# Mutating a nanobody against a CdiI immunity protein

The target was a CdiI immunity protein domain-containing protein from Gammaproteobacteria.

Target sequence: MKKRNGRLNGVMYALFHLRNLEDARANQYMYNIYDLFTQEFDATTQNETITTIELALESGNINQFCTLPGLPGSDEFKTEYLKIVLSHLKGAIA

Starting nanobody, numbered sequentially rather than by an antibody scheme: QVQLQESGGGLVQAGGSLRLSCAASGSISYKSFRGWYRQAPGKQREFVAISIGRYSYEAGSVKGRFTISRDNAKNTVYLQMNSLEPEDTAVYYCNVFDDDDEYWGQGTQVTVSA

In silico complex, binder last:
Amino acid sequence: MKKRNGRLNGVMYALFHLRNLEDARANQYMYNIYDLFTQEFDATTQNETITTIELALESGNINQFCTLPGLPGSDEFKTEYLKIVLSHLKGAIA
Amino acid sequence: QVQLQESGGGLVQAGGSLRLSCAASGSISYKSFRGWYRQAPGKQREFVAISIGRYSYEAGSVKGRFTISRDNAKNTVYLQMNSLEPEDTAVYYCNVFDDDDEYWGQGTQVTVSA
């Protein structure tokens, strides 16, 4: 079995506080993730974050890139969450 | 290599306070994800708090009572626990993610008596 890693923990942890996908589009936790991404990550880290989200979505194996114990959400919820996050992050570097 | 050592656990009466510390050996980047998790007997390890960059978040069950903070100069993350309840009894683990690397401490016992 391929070893899991935590490369998406820094975007997935918001799931501990989200009640629904509408929260992911506009709530405080999304603004905090976005602010860190734009203000604190260098270009290499920004691109690696986006590439990892794309890999997770392409493979359908999100848990391969997230090691947070007890993270809530079905695989479907996590998939839709990451699509929202990816859209925001790509918009930030466009 | 980073090694994590928790301290500050112990026995406390309900309503009391404890401050947990997690000291890291070696250098940890500012953008690392640092957190606290806990595990009560017979339960899965559950999220307590995280610190990433300038932001911190606490689990809903402890929000308002627990506060995570960090001191980057000392390579240390803290968990201030106030208004403790018996349900907070658990082994508390600190955790650091730094790019592809994941580190966990050995855990410190917190026991809250009625």
């Amino acid at each position: 079995m391929k070893k899991r890693n935590g490369r998406l923990n820094g975007v997935m942890y918001a799931l501990f506080h989200l009640r629904n996908l509408e929260d992911a589009r506009a709530n405080q936790y999304m603004y905090n993730i976005y602010d860190l991404f734009t203000q604190e990550f260098d270009a290499t880290t920004q691109n690696e974050t986006i590439t990892t989200i794309e890999l997770a979505l392409e493979s359908g194996n999100i848990n391969q890139f997230c090691t947070l114990p007890g993270l809530p959400g079905s695989d479907e919820f996590k998939t839709e969450y990451l699509k929202i996050v990816l859209s925001h992050l790509k918009g930030a570097i466009a | 290599q980073v090694q994590l050592q928790e301290s500050g656990g112990g026995l406390v009466q309900a309503g009391g306070s404890l401050r947990l510390s997690c000291a890291a050996s070696g250098s940890i980047s500012y953008k690392s994800f640092r957190g606290w998790y806990r595990q009560a007997p017979g339960k899965q390890r559950e999220f307590v708090a995280i610190s990433i960059g300038r932001y911190s978040y606490e689990a809903g069950s402890v929000k308002g009572r627990f506060t995570i903070s960090r001191d980057n100069a000392k390579n240390t993350v803290y968990l201030q626990m106030n208004s403790l309840e018996p349900e907070d009894t658990a082994v508390y683990y600190c955790n650091v993610f730094d790019d592809d690397d994941e580190y966990w401490g050995q855990g410190t016992q917190v026991t809250v008596s009625a």

All structures and binding outcomes here were predicted by computation, and none was measured in an assay.

## Y57F

The binder's Tyr57, in CDR2, lay against the target's Tyr13, His17, Tyr29 and Asn32, and hydrogen-bonded to Asn32. The predicted verdict on Y57F was neutral for binding, so the starting design stayed.

Phe57 touched the target's Phe16 and His17 instead, and the binder's Ile52 lost contact with target Tyr13. The hydroxyl and its hydrogen bond seemed dispensable as long as an aromatic ring remained.

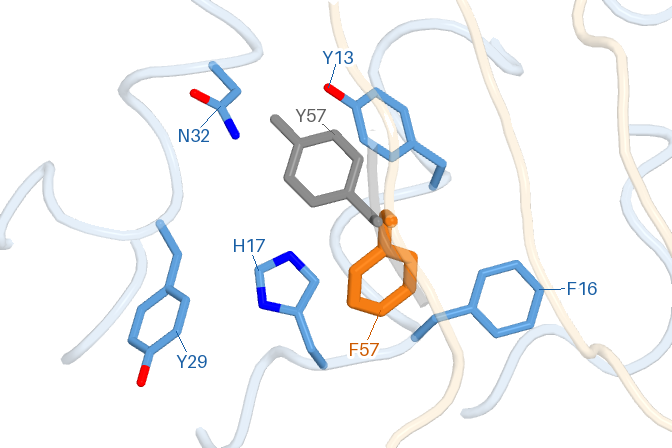
Y57F beside target Tyr13, Phe16, His17, Tyr29 and Asn32, with the old side chain gray, the new one orange and the target's residues blue. In every panel, a dashed line is a polar contact in that particular model; some don't hold up in repeat predictions, and the text doesn't count them.

## Y57R

This mutant replaced the same tyrosine, with its largely aromatic set of neighbors, by arginine. Compared with the starting design, it was predicted to grip the target far less firmly, and it was dropped.

The model could not place the binder reliably. A flexible, charged chain was probably a poor substitute for a flat ring in this patch.

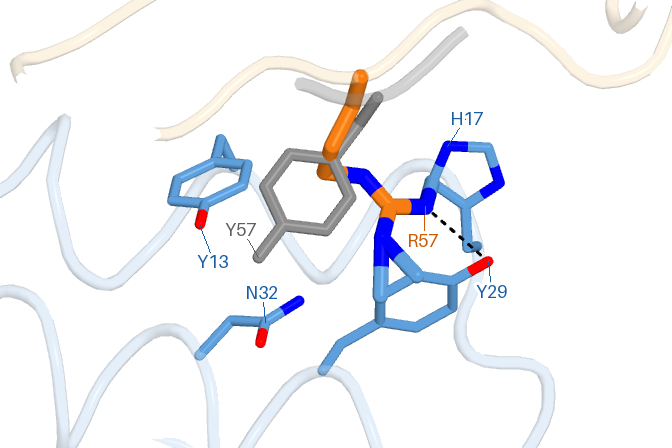
Y57R with target Tyr13, His17, Tyr29 and Asn32.

## F33W

The binder's Phe33, in CDR1, rested on the target's Tyr13 and Leu68. The predicted interaction suffered with F33W, and the starting design remained the best so far.

No dependable pose emerged, so the reason was uncertain. Tryptophan's double ring may have been too bulky for the space beside target Tyr13.

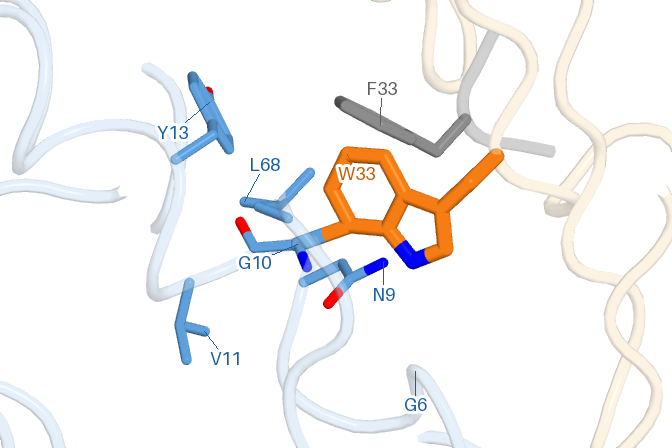
F33W among target Gly6, Asn9, Gly10, Val11, Tyr13 and Leu68.

## F33Y/Y57F/E102H

Here the binder's Phe33 (on target Tyr13 and Leu68) and Tyr57 (on target Tyr13, His17, Tyr29 and Asn32) changed along with CDR3's Glu102, which only grazed target Thr67. Relative to the starting design, the trio made the predicted interaction much stronger, and it became the best design so far.

The pose shifted. Tyr33 lay on the target's helical Asn9, Gly10 and Tyr13, while Phe57 met Tyr13, Tyr29, Asn32 and Ile33. His102 hydrogen-bonded to both the side chain and backbone of Thr67, in a target loop. The binder also gained a salt bridge from Lys31 to target Asp42, and packing from Phe47 to target Tyr13 and from Tyr55 to target Glu40. It gave up its polar links to target Asp35 and a backbone hydrogen bond to target His17.

Glycine leaves room on a helix for a ring to lie close, and histidine can both donate and accept hydrogen bonds, so either could have helped. Y57F had been neutral alone, but no single mutation could be credited.

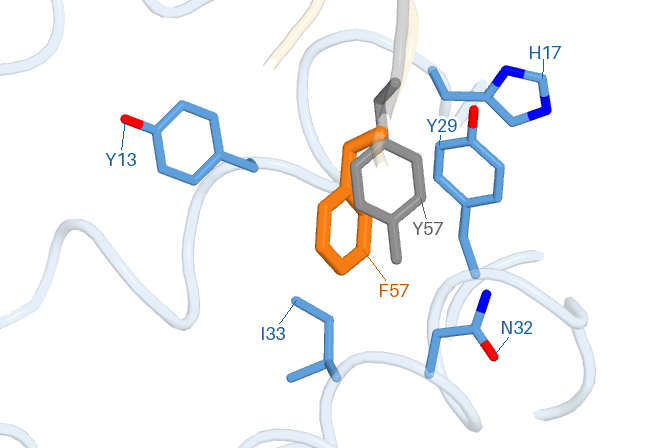
The Y57F mutation of this mutant, with target Tyr13, His17, Tyr29, Asn32 and Ile33.

## Y55V

In the new pose, the binder's CDR2 residue Tyr55 spanned the target's helical Asn32, Asp35, Leu36 and Glu40. Y55V gave a predicted affinity gain and was carried forward on top of the previous three mutations.

Val55 kept all of those contacts but Glu40, which now formed a backbone hydrogen bond with the binder's Arg54. Phe57 picked up target Ala14 and Leu36, while both it and the binder's Glu58 let go of target Tyr29. A compact hydrophobic side chain probably covered Leu36 well enough while letting CDR2 settle more snugly.

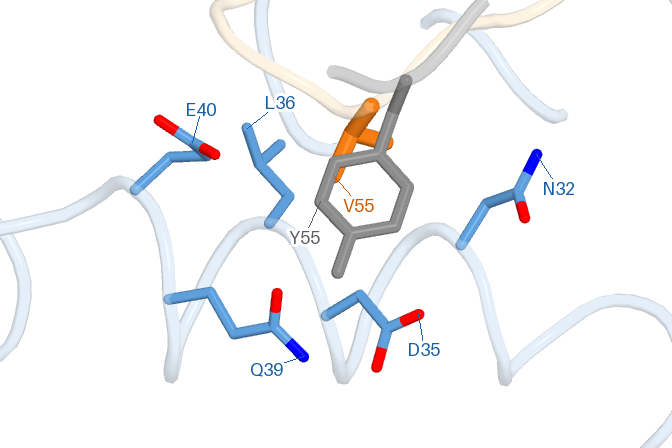
Y55V with target Asn32, Asp35, Leu36, Gln39 and Glu40.

## I50L

The binder's Ile50, in CDR2, leaned on the target's Tyr13. In the prediction, I50L appeared severely detrimental to binding, and it was discarded.

Leu50 still reached Tyr13, but the binder's Ile52 lost that ring and Phe57 lost target Leu36. Leucine is the same size as isoleucine but branches one carbon farther out, which may have unsettled a tightly fitted cluster.

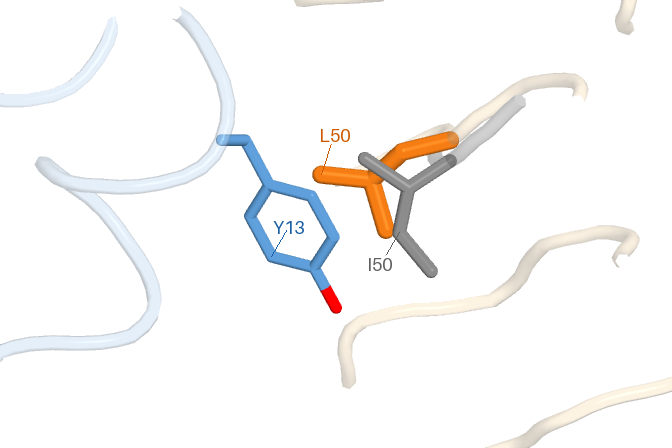
I50L next to target Tyr13.

## F97W

The binder's Phe97, in CDR3, sat against the target's Gly6 and Asn9. The computed verdict on F97W was strongly destabilizing for binding, so Phe97 stayed.

The complex had no trustworthy pose. Plausibly, a larger ring could not fit so near the target's backbone without displacing its neighbors.

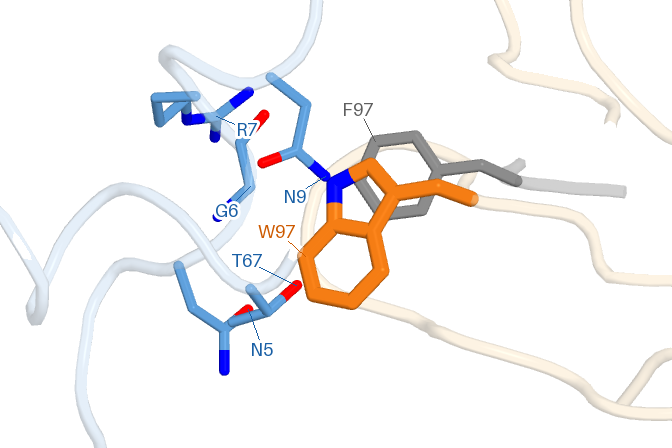
F97W with target Asn5, Gly6, Arg7, Asn9 and Thr67.

## E58Y

The binder's Glu58, in CDR2, merely brushed the target's His17. E58Y yielded a binder expected to grip about as firmly as the best design so far, and it was not kept.

Tyr58 only skimmed target Phe16 and His17. The position seemed too peripheral for either a charge or a ring to matter.

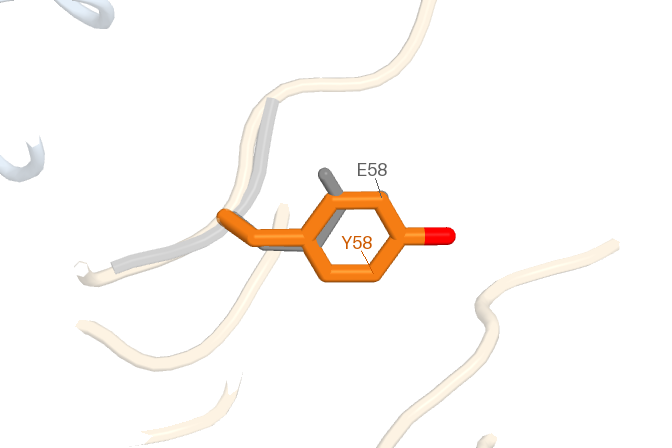
E58Y, with no target residue close enough to draw.

## S56T/E58Y/D98K

The binder's Ser56, in CDR2, made a backbone hydrogen bond with target Asn32, Glu58 grazed target His17, and CDR3's Asp98 had no lasting contact. The predicted interaction was essentially unaffected by S56T/E58Y/D98K, so the best design so far stood.

Thr56 kept the hydrogen bond, Tyr58 remained marginal, and Lys98 found no partner. Even a charge reversal seemed to be tolerated away from the contact surface.

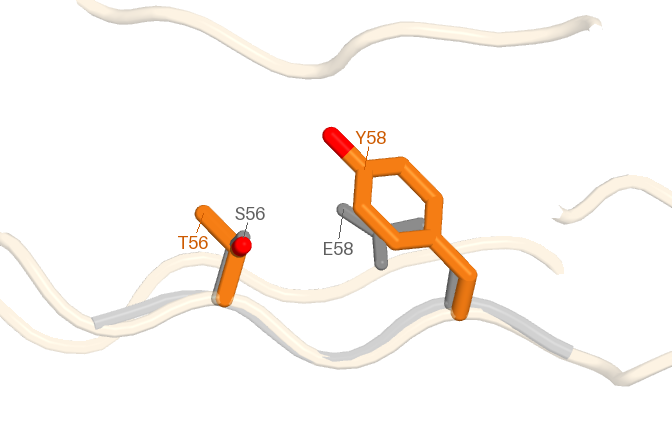
S56T and E58Y, with no target residue near enough to show.

## I52F/G53P/D101L

In the binder's CDR2, Ile52 bridged target Tyr13 and Leu36, and Gly53 lightly touched target Glu40. In CDR3, Asp101 formed a salt bridge with target Lys2. Relative to the best design so far, these mutations made the modelled interaction much weaker, and none was kept.

Phe52 added target Gly10, Pro53 pressed on target Glu40, and Phe57 reached target His17. However, Leu101 had no steady partner, and the binder lost Lys31's salt bridge, Val55's contact with target Leu36 and Ser56's hydrogen bond. Crowding, a stiffened loop and the missing charge were all possible causes.

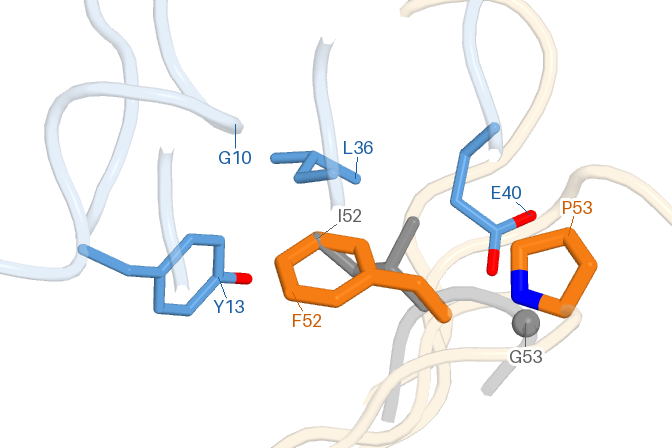
I52F and G53P with target Gly10, Tyr13, Leu36 and Glu40.

## K31N

The binder's Lys31, in CDR1, formed a salt bridge with Asp42 in a target loop. K31N came out at about parity in predicted affinity and was not adopted.

Asn31 lost the bridge and just grazed target Glu40. That ion pair apparently contributed little, as is common when water competes for both charges.

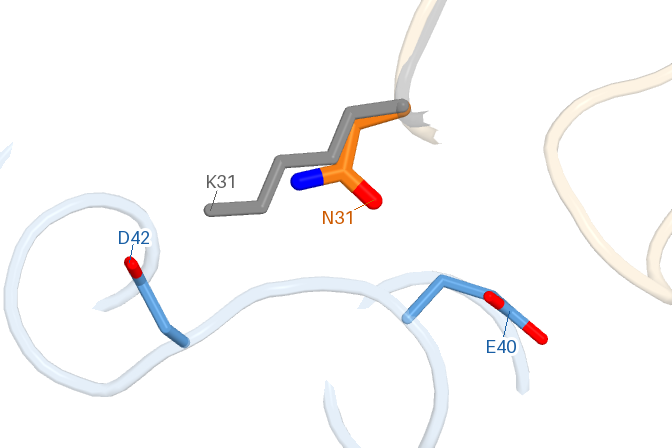
K31N with target Glu40 and Asp42.

## R34M

The binder's Arg34, in CDR1, had no consistent contact with the target. R34M appeared inconsequential for predicted binding, and Arg34 stayed.

Met34 made no steady contact either, so removing the charge probably left the interface alone.

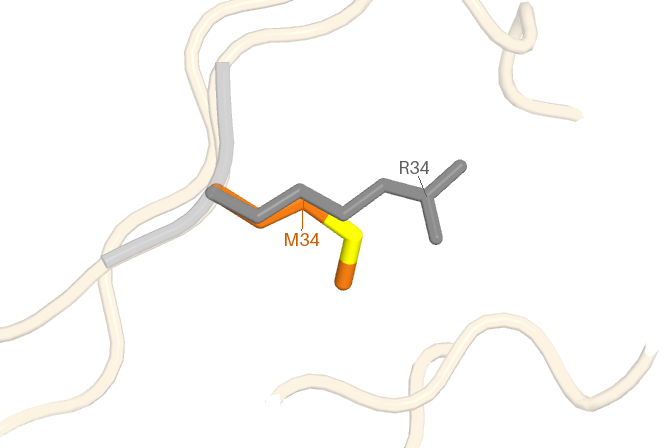
R34M, with no target residue within drawing range.

## I52L/S56I/F97W

Before this mutant, the binder's Ile52 touched target Tyr13 and Leu36, Ser56 had its backbone hydrogen bond with target Asn32, and Phe97 lay on target Gly6 and Asn9. The predicted verdict on I52L/S56I/F97W was strongly destabilizing, and it was set aside.

Leu52 traded target Tyr13 for Glu40, and Ile56 kept the hydrogen bond. Trp97 contacted target Asn9 and Tyr13, hydrogen-bonding to the latter, but Tyr33 lost Asn9 and His102 lost its bond to the backbone of target Thr67. F97W had been very damaging alone and could have explained the result, though the other mutations were not tested separately.

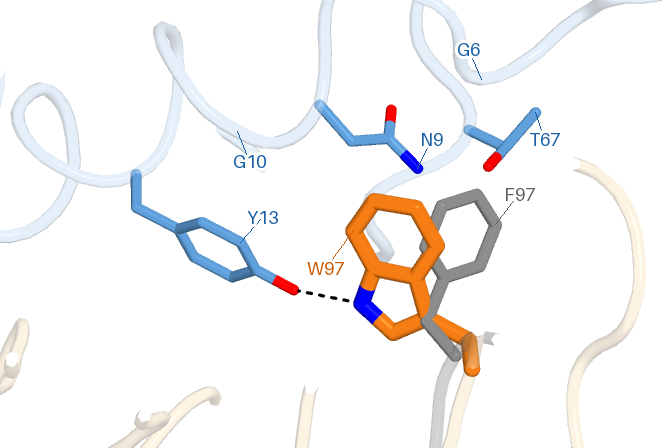
The F97W mutation of this mutant, with target Gly6, Asn9, Gly10, Tyr13 and Thr67.

## I28V

The binder's Ile28, in CDR1, made no steady contact with the target. With I28V, the predicted grip was about as firm as before, and the best design so far was unchanged.

Val28 also stayed clear, so trimming one carbon presumably cost no packing against the target.

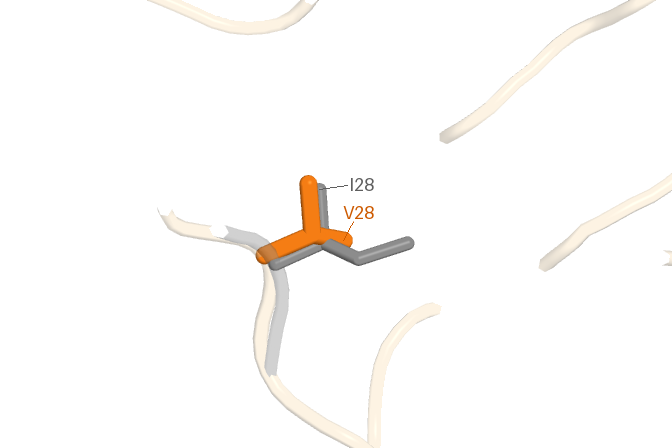
I28V, with no target residue close enough to appear.

## Y30R

The binder's Tyr30, also in CDR1, had no regular partner on the target. The modelled interaction was largely unaffected by Y30R, which was not carried forward.

Arg30 found no partner either, suggesting that this position lay outside the interface.

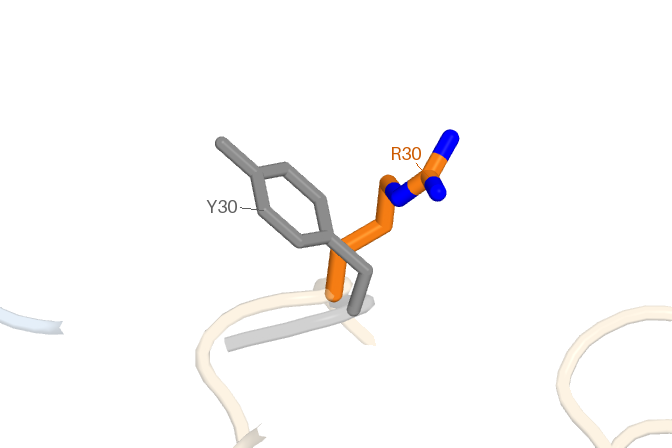
Y30R, with no target residue near enough to draw.

## I28V/S29F/F97L

The binder's Ile28 and Ser29 in CDR1 had no lasting target contacts, while Phe97 covered target Gly6 and Asn9. Relative to the best design so far, I28V/S29F/F97L made the predicted interaction weaker, and it was dropped.

Val28 and Phe29 stayed off the target, and Leu97 kept only Asn9. The binder's Asp100 swapped target Arg4 for Asn5 and His102 gained target Pro69, but Lys31's salt bridge and Tyr33's contact with Asn9 disappeared. Since I28V was neutral alone, losing the flat ring at 97 was a likely cause, although S29F could have acted indirectly.

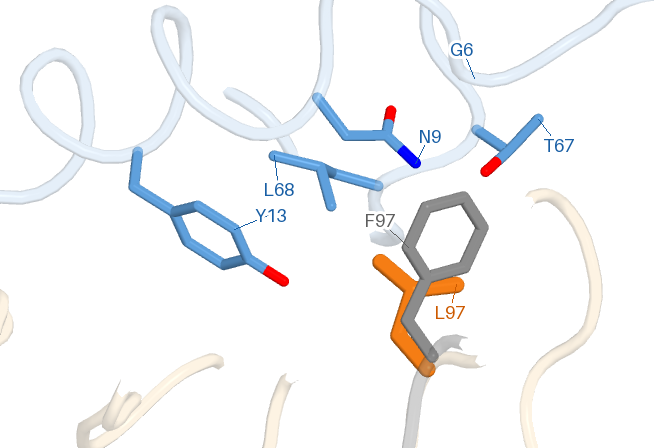
F97L with target Gly6, Asn9, Tyr13, Thr67 and Leu68.

## V55S/S56T/H102N

The binder's Val55 packed against target Asn32, Asp35 and Leu36, Ser56 made its backbone hydrogen bond with Asn32, and His102 hydrogen-bonded to target Thr67. V55S/S56T/H102N gave a large loss in predicted affinity and was not kept.

No reliable pose was found. S56T had been tolerated in an earlier combination, so suspicion fell on serine removing the hydrophobic cover from Leu36, the shorter asparagine missing Thr67, or both.

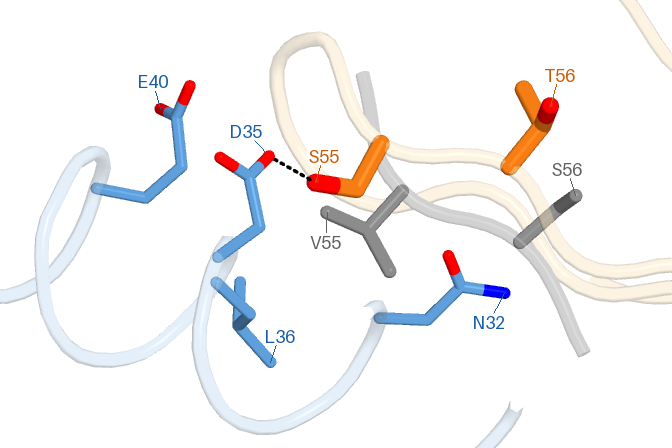
V55S and S56T with target Asn32, Asp35, Leu36 and Glu40.

## S56L

This mutant changed only the binder's Ser56, whose contact was the backbone hydrogen bond with target Asn32. S56L appeared to make little difference to predicted binding, and serine stayed.

Leu56 kept the bond, as threonine and isoleucine had. That fitted an interaction that did not depend on the side chain.

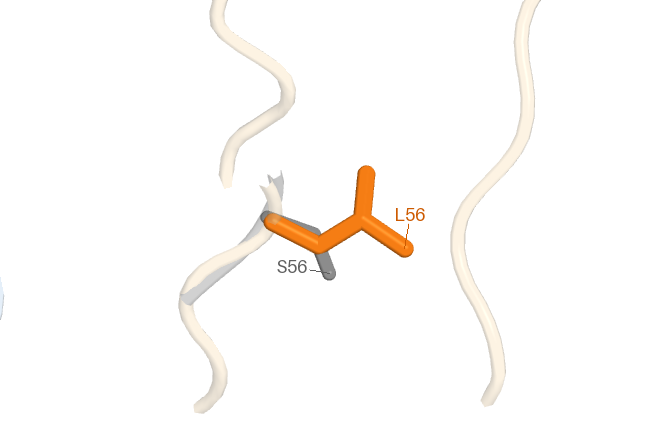
S56L, with no target residue close enough to show.

## D99F

The binder's Asp99, in CDR3, made a backbone hydrogen bond with the target's Lys2. The computed verdict on D99F was strongly destabilizing for binding, and it was discarded.

The pose shifted, with Phe99 against target Arg7 and Glu48 and a backbone-to-backbone hydrogen bond to Arg7. The binder's Asp100 gained a salt bridge to Arg7, and Phe57 regained target Tyr29. Meanwhile Tyr33 lost target Asn9, Ile52 lost target Tyr13, and Arg54 lost its bond to target Glu40. Putting a bulky ring in this acidic loop seemed to pull the binder away from a better arrangement.

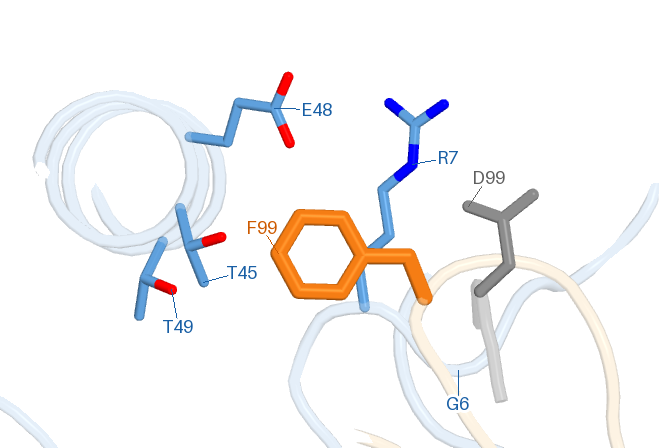
D99F with target Gly6, Arg7, Thr45, Glu48 and Thr49, the old binder laid onto the new pose.

## What the predictions favored

The best design overall was F33Y/Y55V/Y57F/E102H, which had a confidently modelled interface and was predicted to bind far better than the start.

Final sequence: QVQLQESGGGLVQAGGSLRLSCAASGSISYKSYRGWYRQAPGKQREFVAISIGRVSFEAGSVKGRFTISRDNAKNTVYLQMNSLEPEDTAVYYCNVFDDDDHYWGQGTQVTVSA

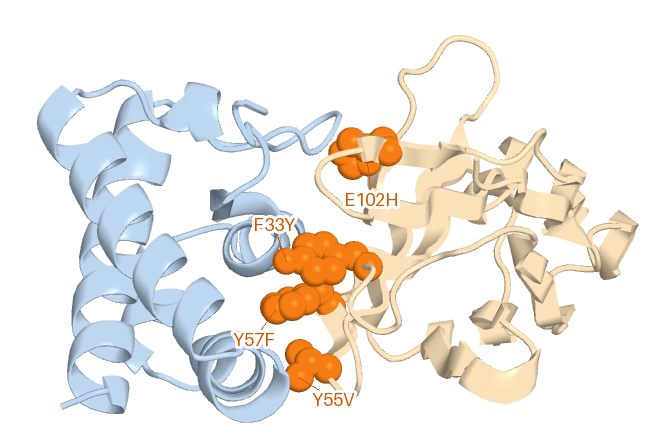
The whole final complex, with the target pale blue, the binder pale orange and the side chains that differ from the start as orange spheres.

The predictions favored a close hydrophobic and aromatic fit around the target's Tyr13 and Leu36. The binder's Tyr33, Phe47, Ile50, Ile52 and Phe57 surrounded Tyr13, while Ile52, Val55 and Phe57 covered Leu36. The preferred side chains were single aromatic rings at binder positions 33, 57 and 97, isoleucine at 50 and probably 52, and a compact hydrophobe at 55.

Around that core, the best design used His102 to hydrogen-bond with target Thr67, and framework Tyr37 and Trp104 to pack against target Pro69. Its CDR3 aspartates at 99 to 101 met the target's basic N-terminal stretch, including Lys2 and Arg4. Binder positions 28, 30, 31, 34, 56, 58 and 98 tolerated substitutions without a predicted gain.

The predictions argued against tryptophan at binder position 33 or 97, arginine at 57, leucine at 50 and phenylalanine at 99. New contacts were generally a poor trade when they disturbed the packing around the target's Asn9, Tyr13 and Leu36.